The target was a bacterial DUF2442 domain-containing protein.

Target sequence: MNSMPRVTHVEAKADYVLAVTFDDGTHGEISLADRLFGPMFEPLKDPAFFAQAKVDQFGAICWPNEADIAPDALYRKIKSEQTGTVCR

Starting nanobody, numbered sequentially along the chain: QVQLQESGGGLVQPGGSLRLSCAASGFTVSNYIMYWVRQAPGEGREWVSVIFRPGDSTYYADSVKGRFTIARDNVKNTLYLLMDSLKSDDTAVYYCAAGSRGRLEDQSPDHWGQGTQVTVSS

Predicted starting complex, target first:
Amino acid sequence: MNSMPRVTHVEAKADYVLAVTFDDGTHGEISLADRLFGPMFEPLKDPAFFAQAKVDQFGAICWPNEADIAPDALYRKIKSEQTGTVCR
Amino acid sequence: QVQLQESGGGLVQPGGSLRLSCAASGFTVSNYIMYWVRQAPGEGREWVSVIFRPGDSTYYADSVKGRFTIARDNVKNTLYLLMDSLKSDDTAVYYCAAGSRGRLEDQSPDHWGQGTQVTVSS
Repeated sequence: MNSMPRVTHVEAKADYVLAVTFDDGTHGEISLADRLFGPMFEPLKDPAFFAQAKVDQFGAICWPNEADIAPDALYRKIKSEQTGTVCR
Repeated sequence: QVQLQESGGGLVQPGGSLRLSCAASGFTVSNYIMYWVRQAPGEGREWVSVIFRPGDSTYYADSVKGRFTIARDNVKNTLYLLMDSLKSDDTAVYYCAAGSRGRLEDQSPDHWGQGTQVTVSS
């Protein structure tokens, strides 16, 4: 069975930062401060709404308006920041 | 065959009102996130308003907040945009659109109408 990364824990922090843990123990932080545009994500500029981030049944991060973040894209971004030295 | 067809555009004076309609066929508007998007000549697209699936909650761009109202009629399978207190800056082609999700990586709606022209001039 091929395994996709799944988020197991998310914590919303100040300044539109998410602290994220994946099912393989990988963890890191990502800032959404420069990505909150468009009608689905502009509501997240309200800190109280941003704070309602949760993990859905598929291991994705979601908000009450059905905005979401794909776990595989997020995982790759965090992994690339942690390895720092990988060049393509 | 999914189709969205806008109507109700036209020429109006500043301070006037219009009601845009978007008739949907091939899908049910209540099962989709429904959007109004506008584009002025020579400019990029601007999100105007969204009606979400959970509880029919809504979003409005700051430029239209308090003046525009999005609504849907599930019996007629039609989306509406009620526009009041129109300004010259509201002149644009208005598009109806439908999407199945709000993913950060790709927020583009899946289906688009052909657009209806709204012109606000004195």

All structures and effects on binding described here were computed, not measured.

## Step 1: V50L

For V50L, in CDR2, the predicted binding verdict was unfavorable. The binder's Val50 had rested against target Pro39, and with leucine the nanobody could not be placed reliably. The longer side chain presumably crowded a close fit against the proline ring.

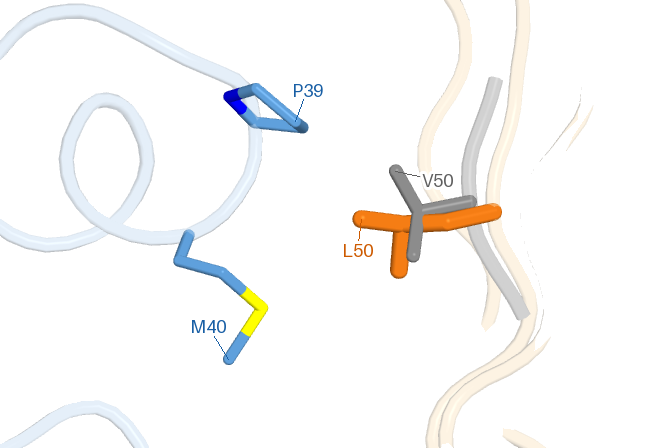
V50L beside target Pro39 and Met40, with the old side chain gray, the new one orange and target residues blue. Each close-up shows one of several predicted models, with close polar atoms joined by dashes; some don't hold up in repeat predictions, and the text doesn't count them.

## Step 2: R53S

Following R53S, the binder was expected to hold the target far less tightly. Arg53 in CDR2 had lain against target Glu66 and formed a salt bridge with it. Serine has neither the reach nor the charge, which may be why no convincing complex emerged.

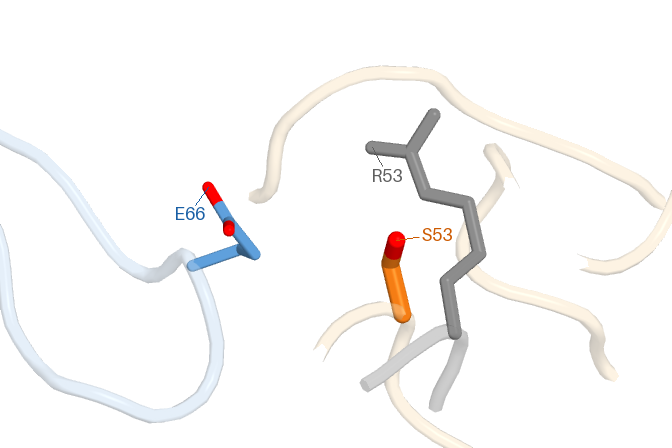
R53S next to target Glu66.

## Step 3: Q107M

The Q107M variant was predicted to bind much less strongly. Gln107 in CDR3 had touched target Phe41 and hydrogen-bonded to the backbone of target Phe37. Methionine cannot reproduce that amide bonding, a possible reason the binding mode became uncertain.

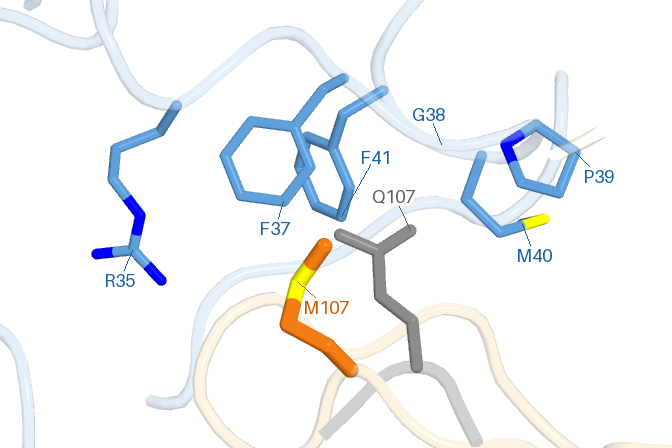
Q107M with target Arg35 and the stretch from Phe37 to Phe41.

## Step 4: Q107E

The computed verdict on Q107E was unfavorable. The glutamate only grazed target Phe37, Gly38, Met40 and Phe41. It resembles glutamine in shape but cannot donate a hydrogen bond to a backbone carbonyl, which likely mattered while this position was tethered to Phe37.

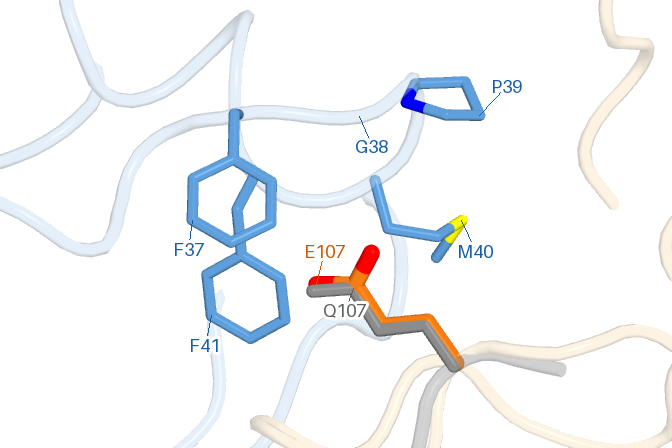
Q107E alongside target residues Phe37 through Phe41.

## Step 5: P54K

After P54K, the binder was expected to bind about as tightly as the parent sequence, so proline stayed. Either side chain at this CDR2 position leaned on target Glu66, though binder Tyr59 lost contact with target Pro43. Lysine formed no salt bridge, suggesting that a nearby opposite charge was not enough to help.

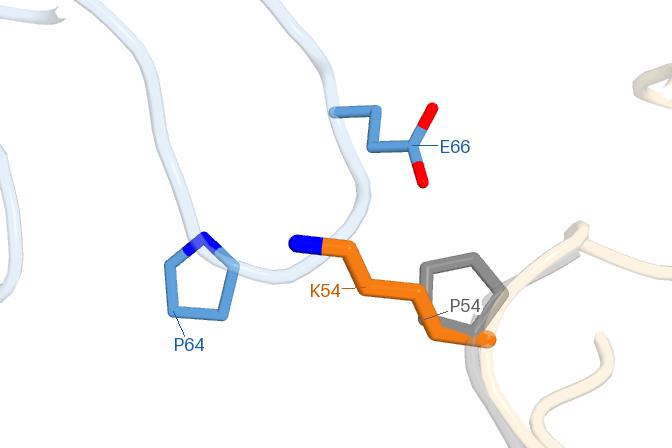
P54K near target Pro64 and Glu66.

## Step 6: E105M

The E105M variant was modelled as a far weaker binder. Glu105 in CDR3 had hydrogen-bonded to the backbone of target Ala70 and sat against target Ala73. Methionine gave no dependable complex, so hydrophobic bulk seemed a poor substitute for the carboxylate.

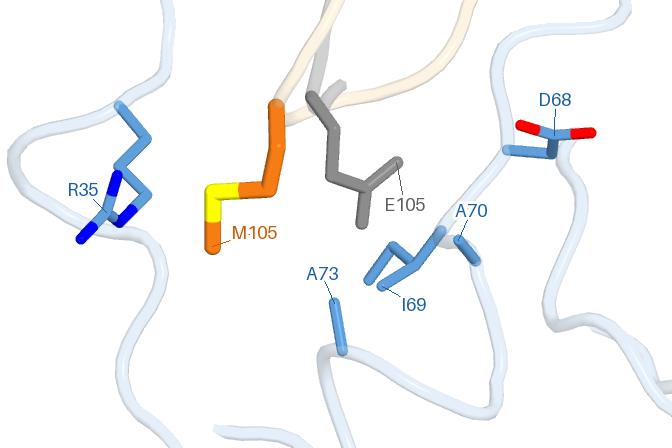
E105M among target Arg35, Asp68, Ile69, Ala70 and Ala73.

## Step 7: R103K

For R103K, the binding prediction was unfavorable. Arg103 in CDR3 had paired with target Asp68 and touched target Ala70. Lysine kept the charge yet left the docking uncertain, hinting that arginine's flat guanidinium group, with its longer reach and multiple hydrogen-bond donors, mattered too.

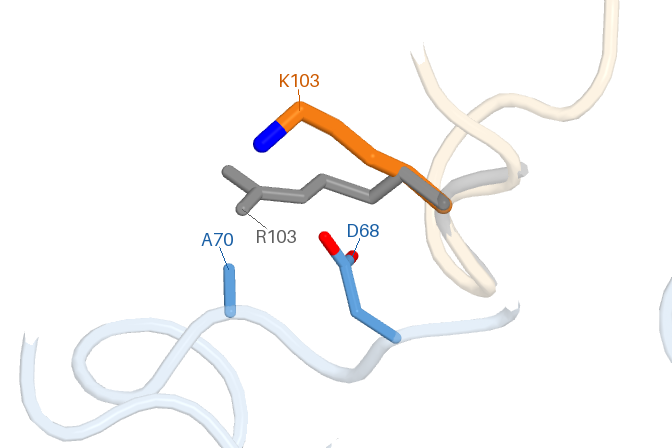
R103K beside target Asp68 and Ala70.

## Step 8: R103Y

Following R103Y, the nanobody was predicted to bind less tightly. No trustworthy arrangement emerged, plausibly because a neutral ring could not replace the salt bridge to target Asp68.

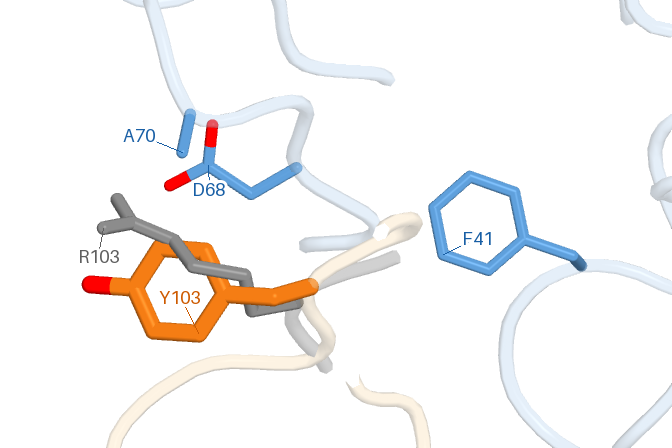
R103Y with target Phe41, Asp68 and Ala70.

## Step 9: Y35L

The Y35L variant was predicted to bind more strongly and became the parent sequence. Leucine at this CDR1 position met target Pro39, as tyrosine had. Meanwhile, target Glu42 gained a contact with the binder's framework Trp47 and lost its hydrogen bond to binder Tyr59. That exchange did not clearly explain the gain.

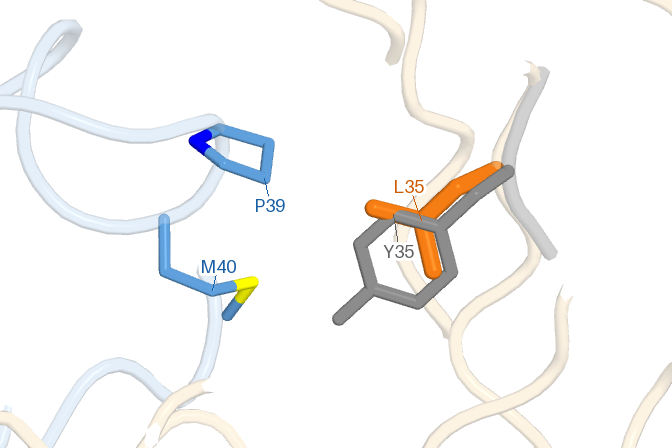
Y35L near target Pro39 and Met40.

## Step 10: V50L

With Leu35 in the binder, the computed verdict on V50L was strongly unfavorable. Valine's contact with target Pro39 again gave way to an uncertain complex. A smaller residue at binder position 35 had apparently made no room for a larger one here.

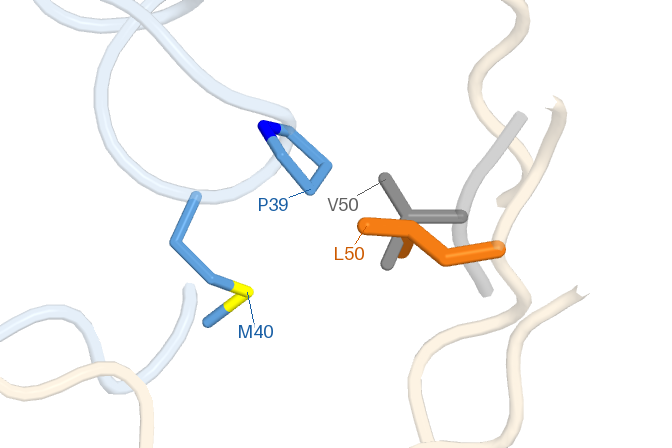
V50L in the Leu35 background, beside target Pro39 and Met40.

## Step 11: R103Y

After R103Y in the new parent sequence, binding was expected to be far looser. Without the arginine that had engaged target Asp68 and Ala70, the nanobody again had no reliable placement, consistent with an important salt bridge.

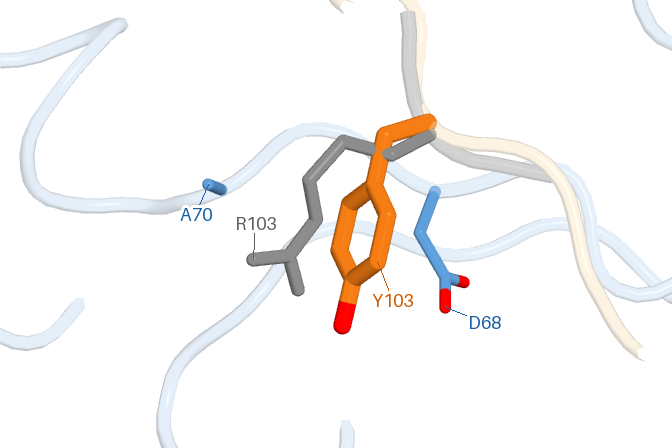
R103Y in the Leu35 background, near target Asp68 and Ala70.

## Step 12: F52Y

The F52Y variant was computed to bind more strongly and was carried forward. The CDR2 ring kept its contacts with target Met40 and Asn65 and added a hydrogen bond to the backbone of target Pro39. The new hydroxyl probably supplied the benefit, even though binder Asp62 now lay near the like-charged target Glu42.

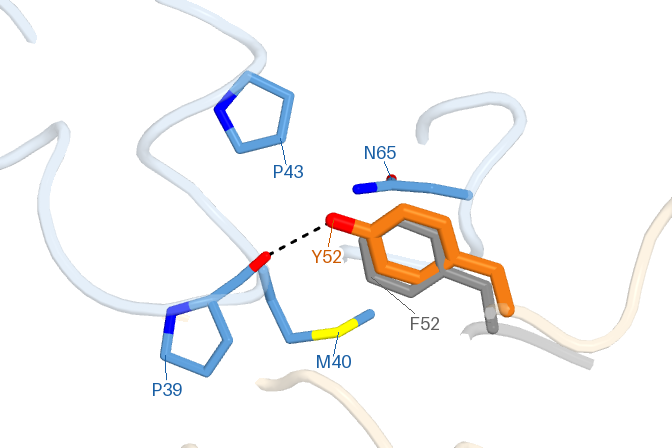
F52Y among target Pro39, Met40, Pro43 and Asn65.

## Step 13: Y52V

For Y52V, the modelled effect on binding was unfavorable. Valine touched target Asn65 and Glu66 but gave up Met40 and the hydrogen bond to Pro39. New hydrogen bonds, from binder Trp47 to target Glu42 and from the backbone of binder Arg53 to target Glu66, apparently could not make up for the ring and its hydroxyl.

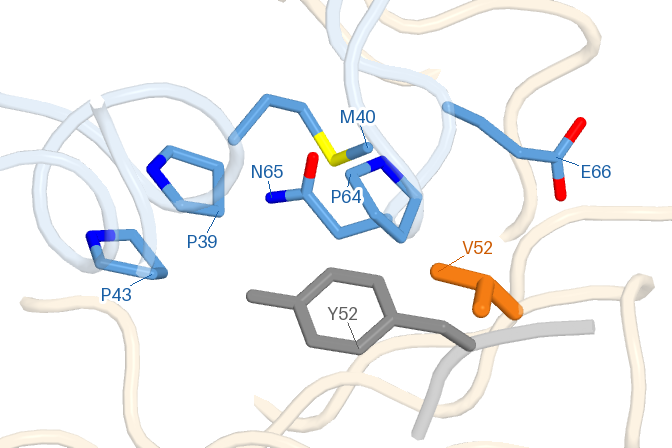
Y52V with target Pro39, Met40, Pro43 and Pro64 through Glu66.

## Step 14: G99L

Following G99L, the binder was predicted to bind more tightly, and the substitution joined the parent sequence. Gly99 in CDR3 had made no lasting contact, whereas leucine reached target Met40. Binder Arg101 also gained a salt bridge to target Asp68, while binder Gln107 lost its hydrogen bond to target Phe37. Both covering the hydrophobic methionine and adding the ion pair may have helped.

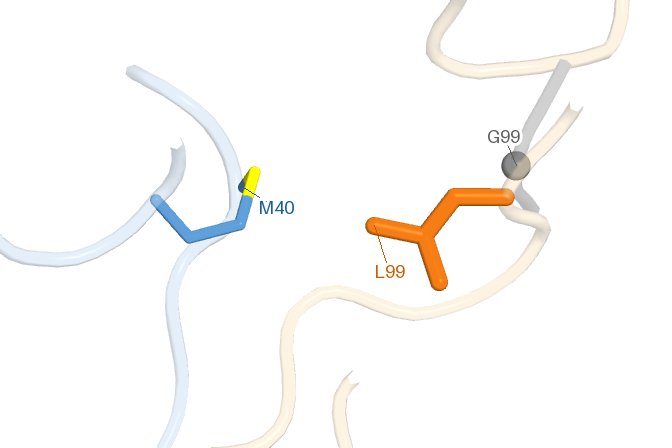
G99L next to target Met40.

## Step 15: L35Y

The L35Y variant was expected to bind about as strongly as the parent sequence, and leucine was retained. The restored tyrosine still met target Pro39, and binder Trp47 gained a hydrogen bond to target Glu42. Leucine's earlier advantage therefore seemed to depend on its surroundings.

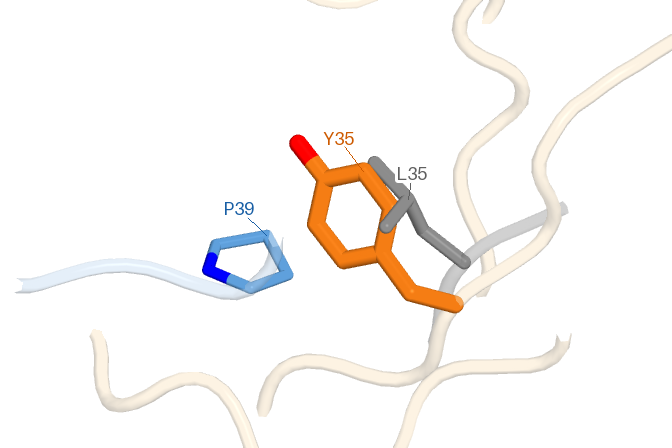
L35Y beside target Pro39.

## Step 16: G102I

The predicted verdict on G102I was strongly unfavorable. This CDR3 position kept its main-chain hydrogen bond with target Asp68, and isoleucine reached target Met40. However, binder Leu99 came away from Met40 and binder Leu35 from target Pro39, suggesting that the branched side chain disrupted the neighboring packing.

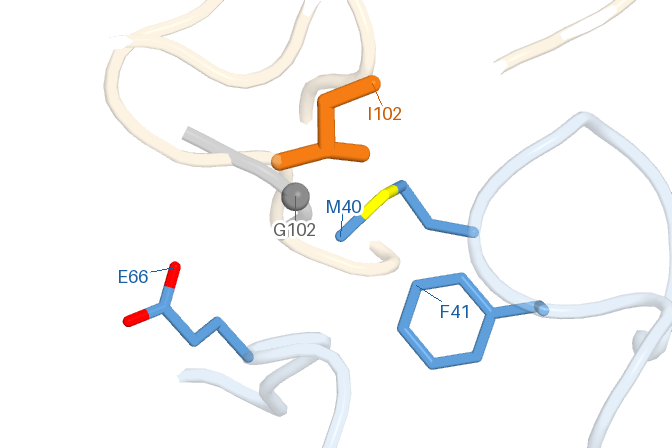
G102I among target Met40, Phe41 and Glu66.

## Step 17: R53N

With R53N, the nanobody was expected to bind less tightly. Asparagine made no persistent contact where arginine had offered both packing and a salt bridge to target Glu66. Like serine, it was probably too short and lacked the needed charge.

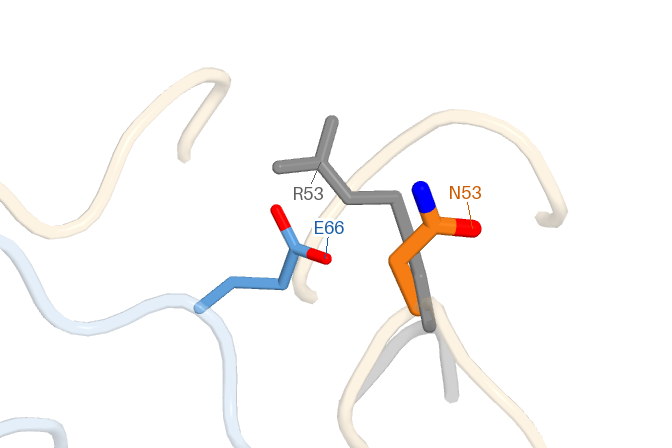
R53N near target Glu66.

## Step 18: Q107E

This time the Q107E variant was predicted to bind about as strongly as the parent sequence, which kept glutamine. Both residues lay against target Met40 and Phe41, and with the Phe37 hydrogen bond already gone, there was perhaps less to lose. Binder Glu105 traded its bond to target Ala70 for a salt bridge with target Arg35, while binder Arg101 and Leu104 lost their respective links to target Asp68 and Arg35.

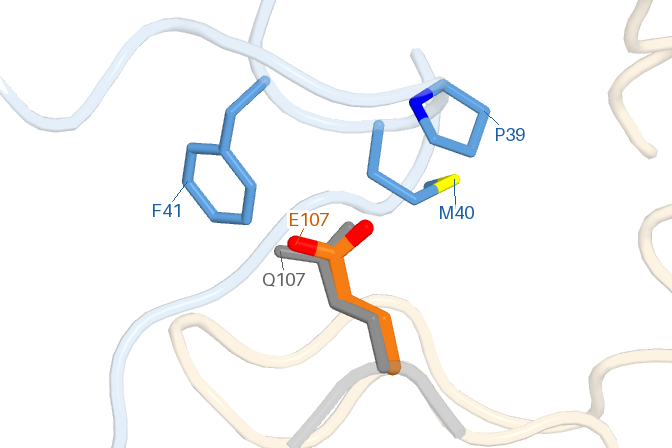
Q107E alongside target Pro39, Met40 and Phe41.

## Step 19: P109A

For P109A, the computed verdict was neutral, and the substitution was not kept. Neither residue at this CDR3 position consistently touched the target. Binder Leu35 slipped off target Pro39 at no evident cost.

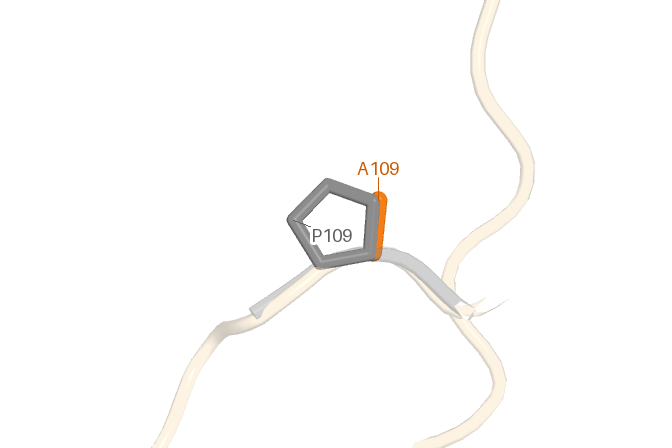
P109A, with no target residue close enough to be drawn.

## The resulting design

The highest-ranked variant carried Y35L, F52Y and G99L, and was predicted to bind far better than the starting nanobody.

Final sequence: QVQLQESGGGLVQPGGSLRLSCAASGFTVSNYIMLWVRQAPGEGREWVSVIYRPGDSTYYADSVKGRFTIARDNVKNTLYLLMDSLKSDDTAVYYCAALSRGRLEDQSPDHWGQGTQVTVSS

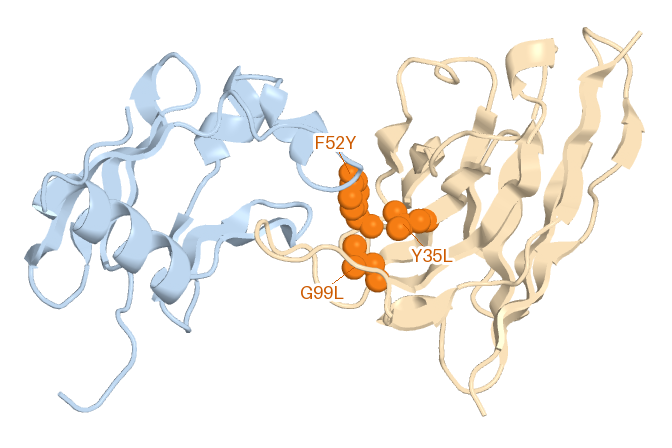
The whole final complex, with the target pale blue, the binder pale orange and the side chains that differ from the start as orange spheres.

## What this target wants from a binder

The predictions favored close hydrophobic cover over the target's Pro39 and Met40 loop. On the binder, that meant a compact valine at 50, leucine at 99 and a tyrosine at 52 that could also bond to the loop's backbone, with Ile33 and Trp47 alongside. In the final setting, position 35 accepted leucine or tyrosine.

Along the target's acidic strand, they favored binder arginines at 53 for Glu66 and at 103 for Asp68, joined by Arg101. Binder Gly102 and Leu104 paired with the Asp68 backbone, and Leu104 also nestled against target Arg35, Phe41 and Ile69. Polar residues suited the rest of this CDR3 stretch: glutamate at 105 and glutamine at 107, where glutamate was tolerated only in the later background.

The predictions argued against extra bulk at binder positions 50 and 102, trading the ring at 52 for valine, short neutral residues at 53, methionine at 105 or 107, and replacing Arg103, even with lysine.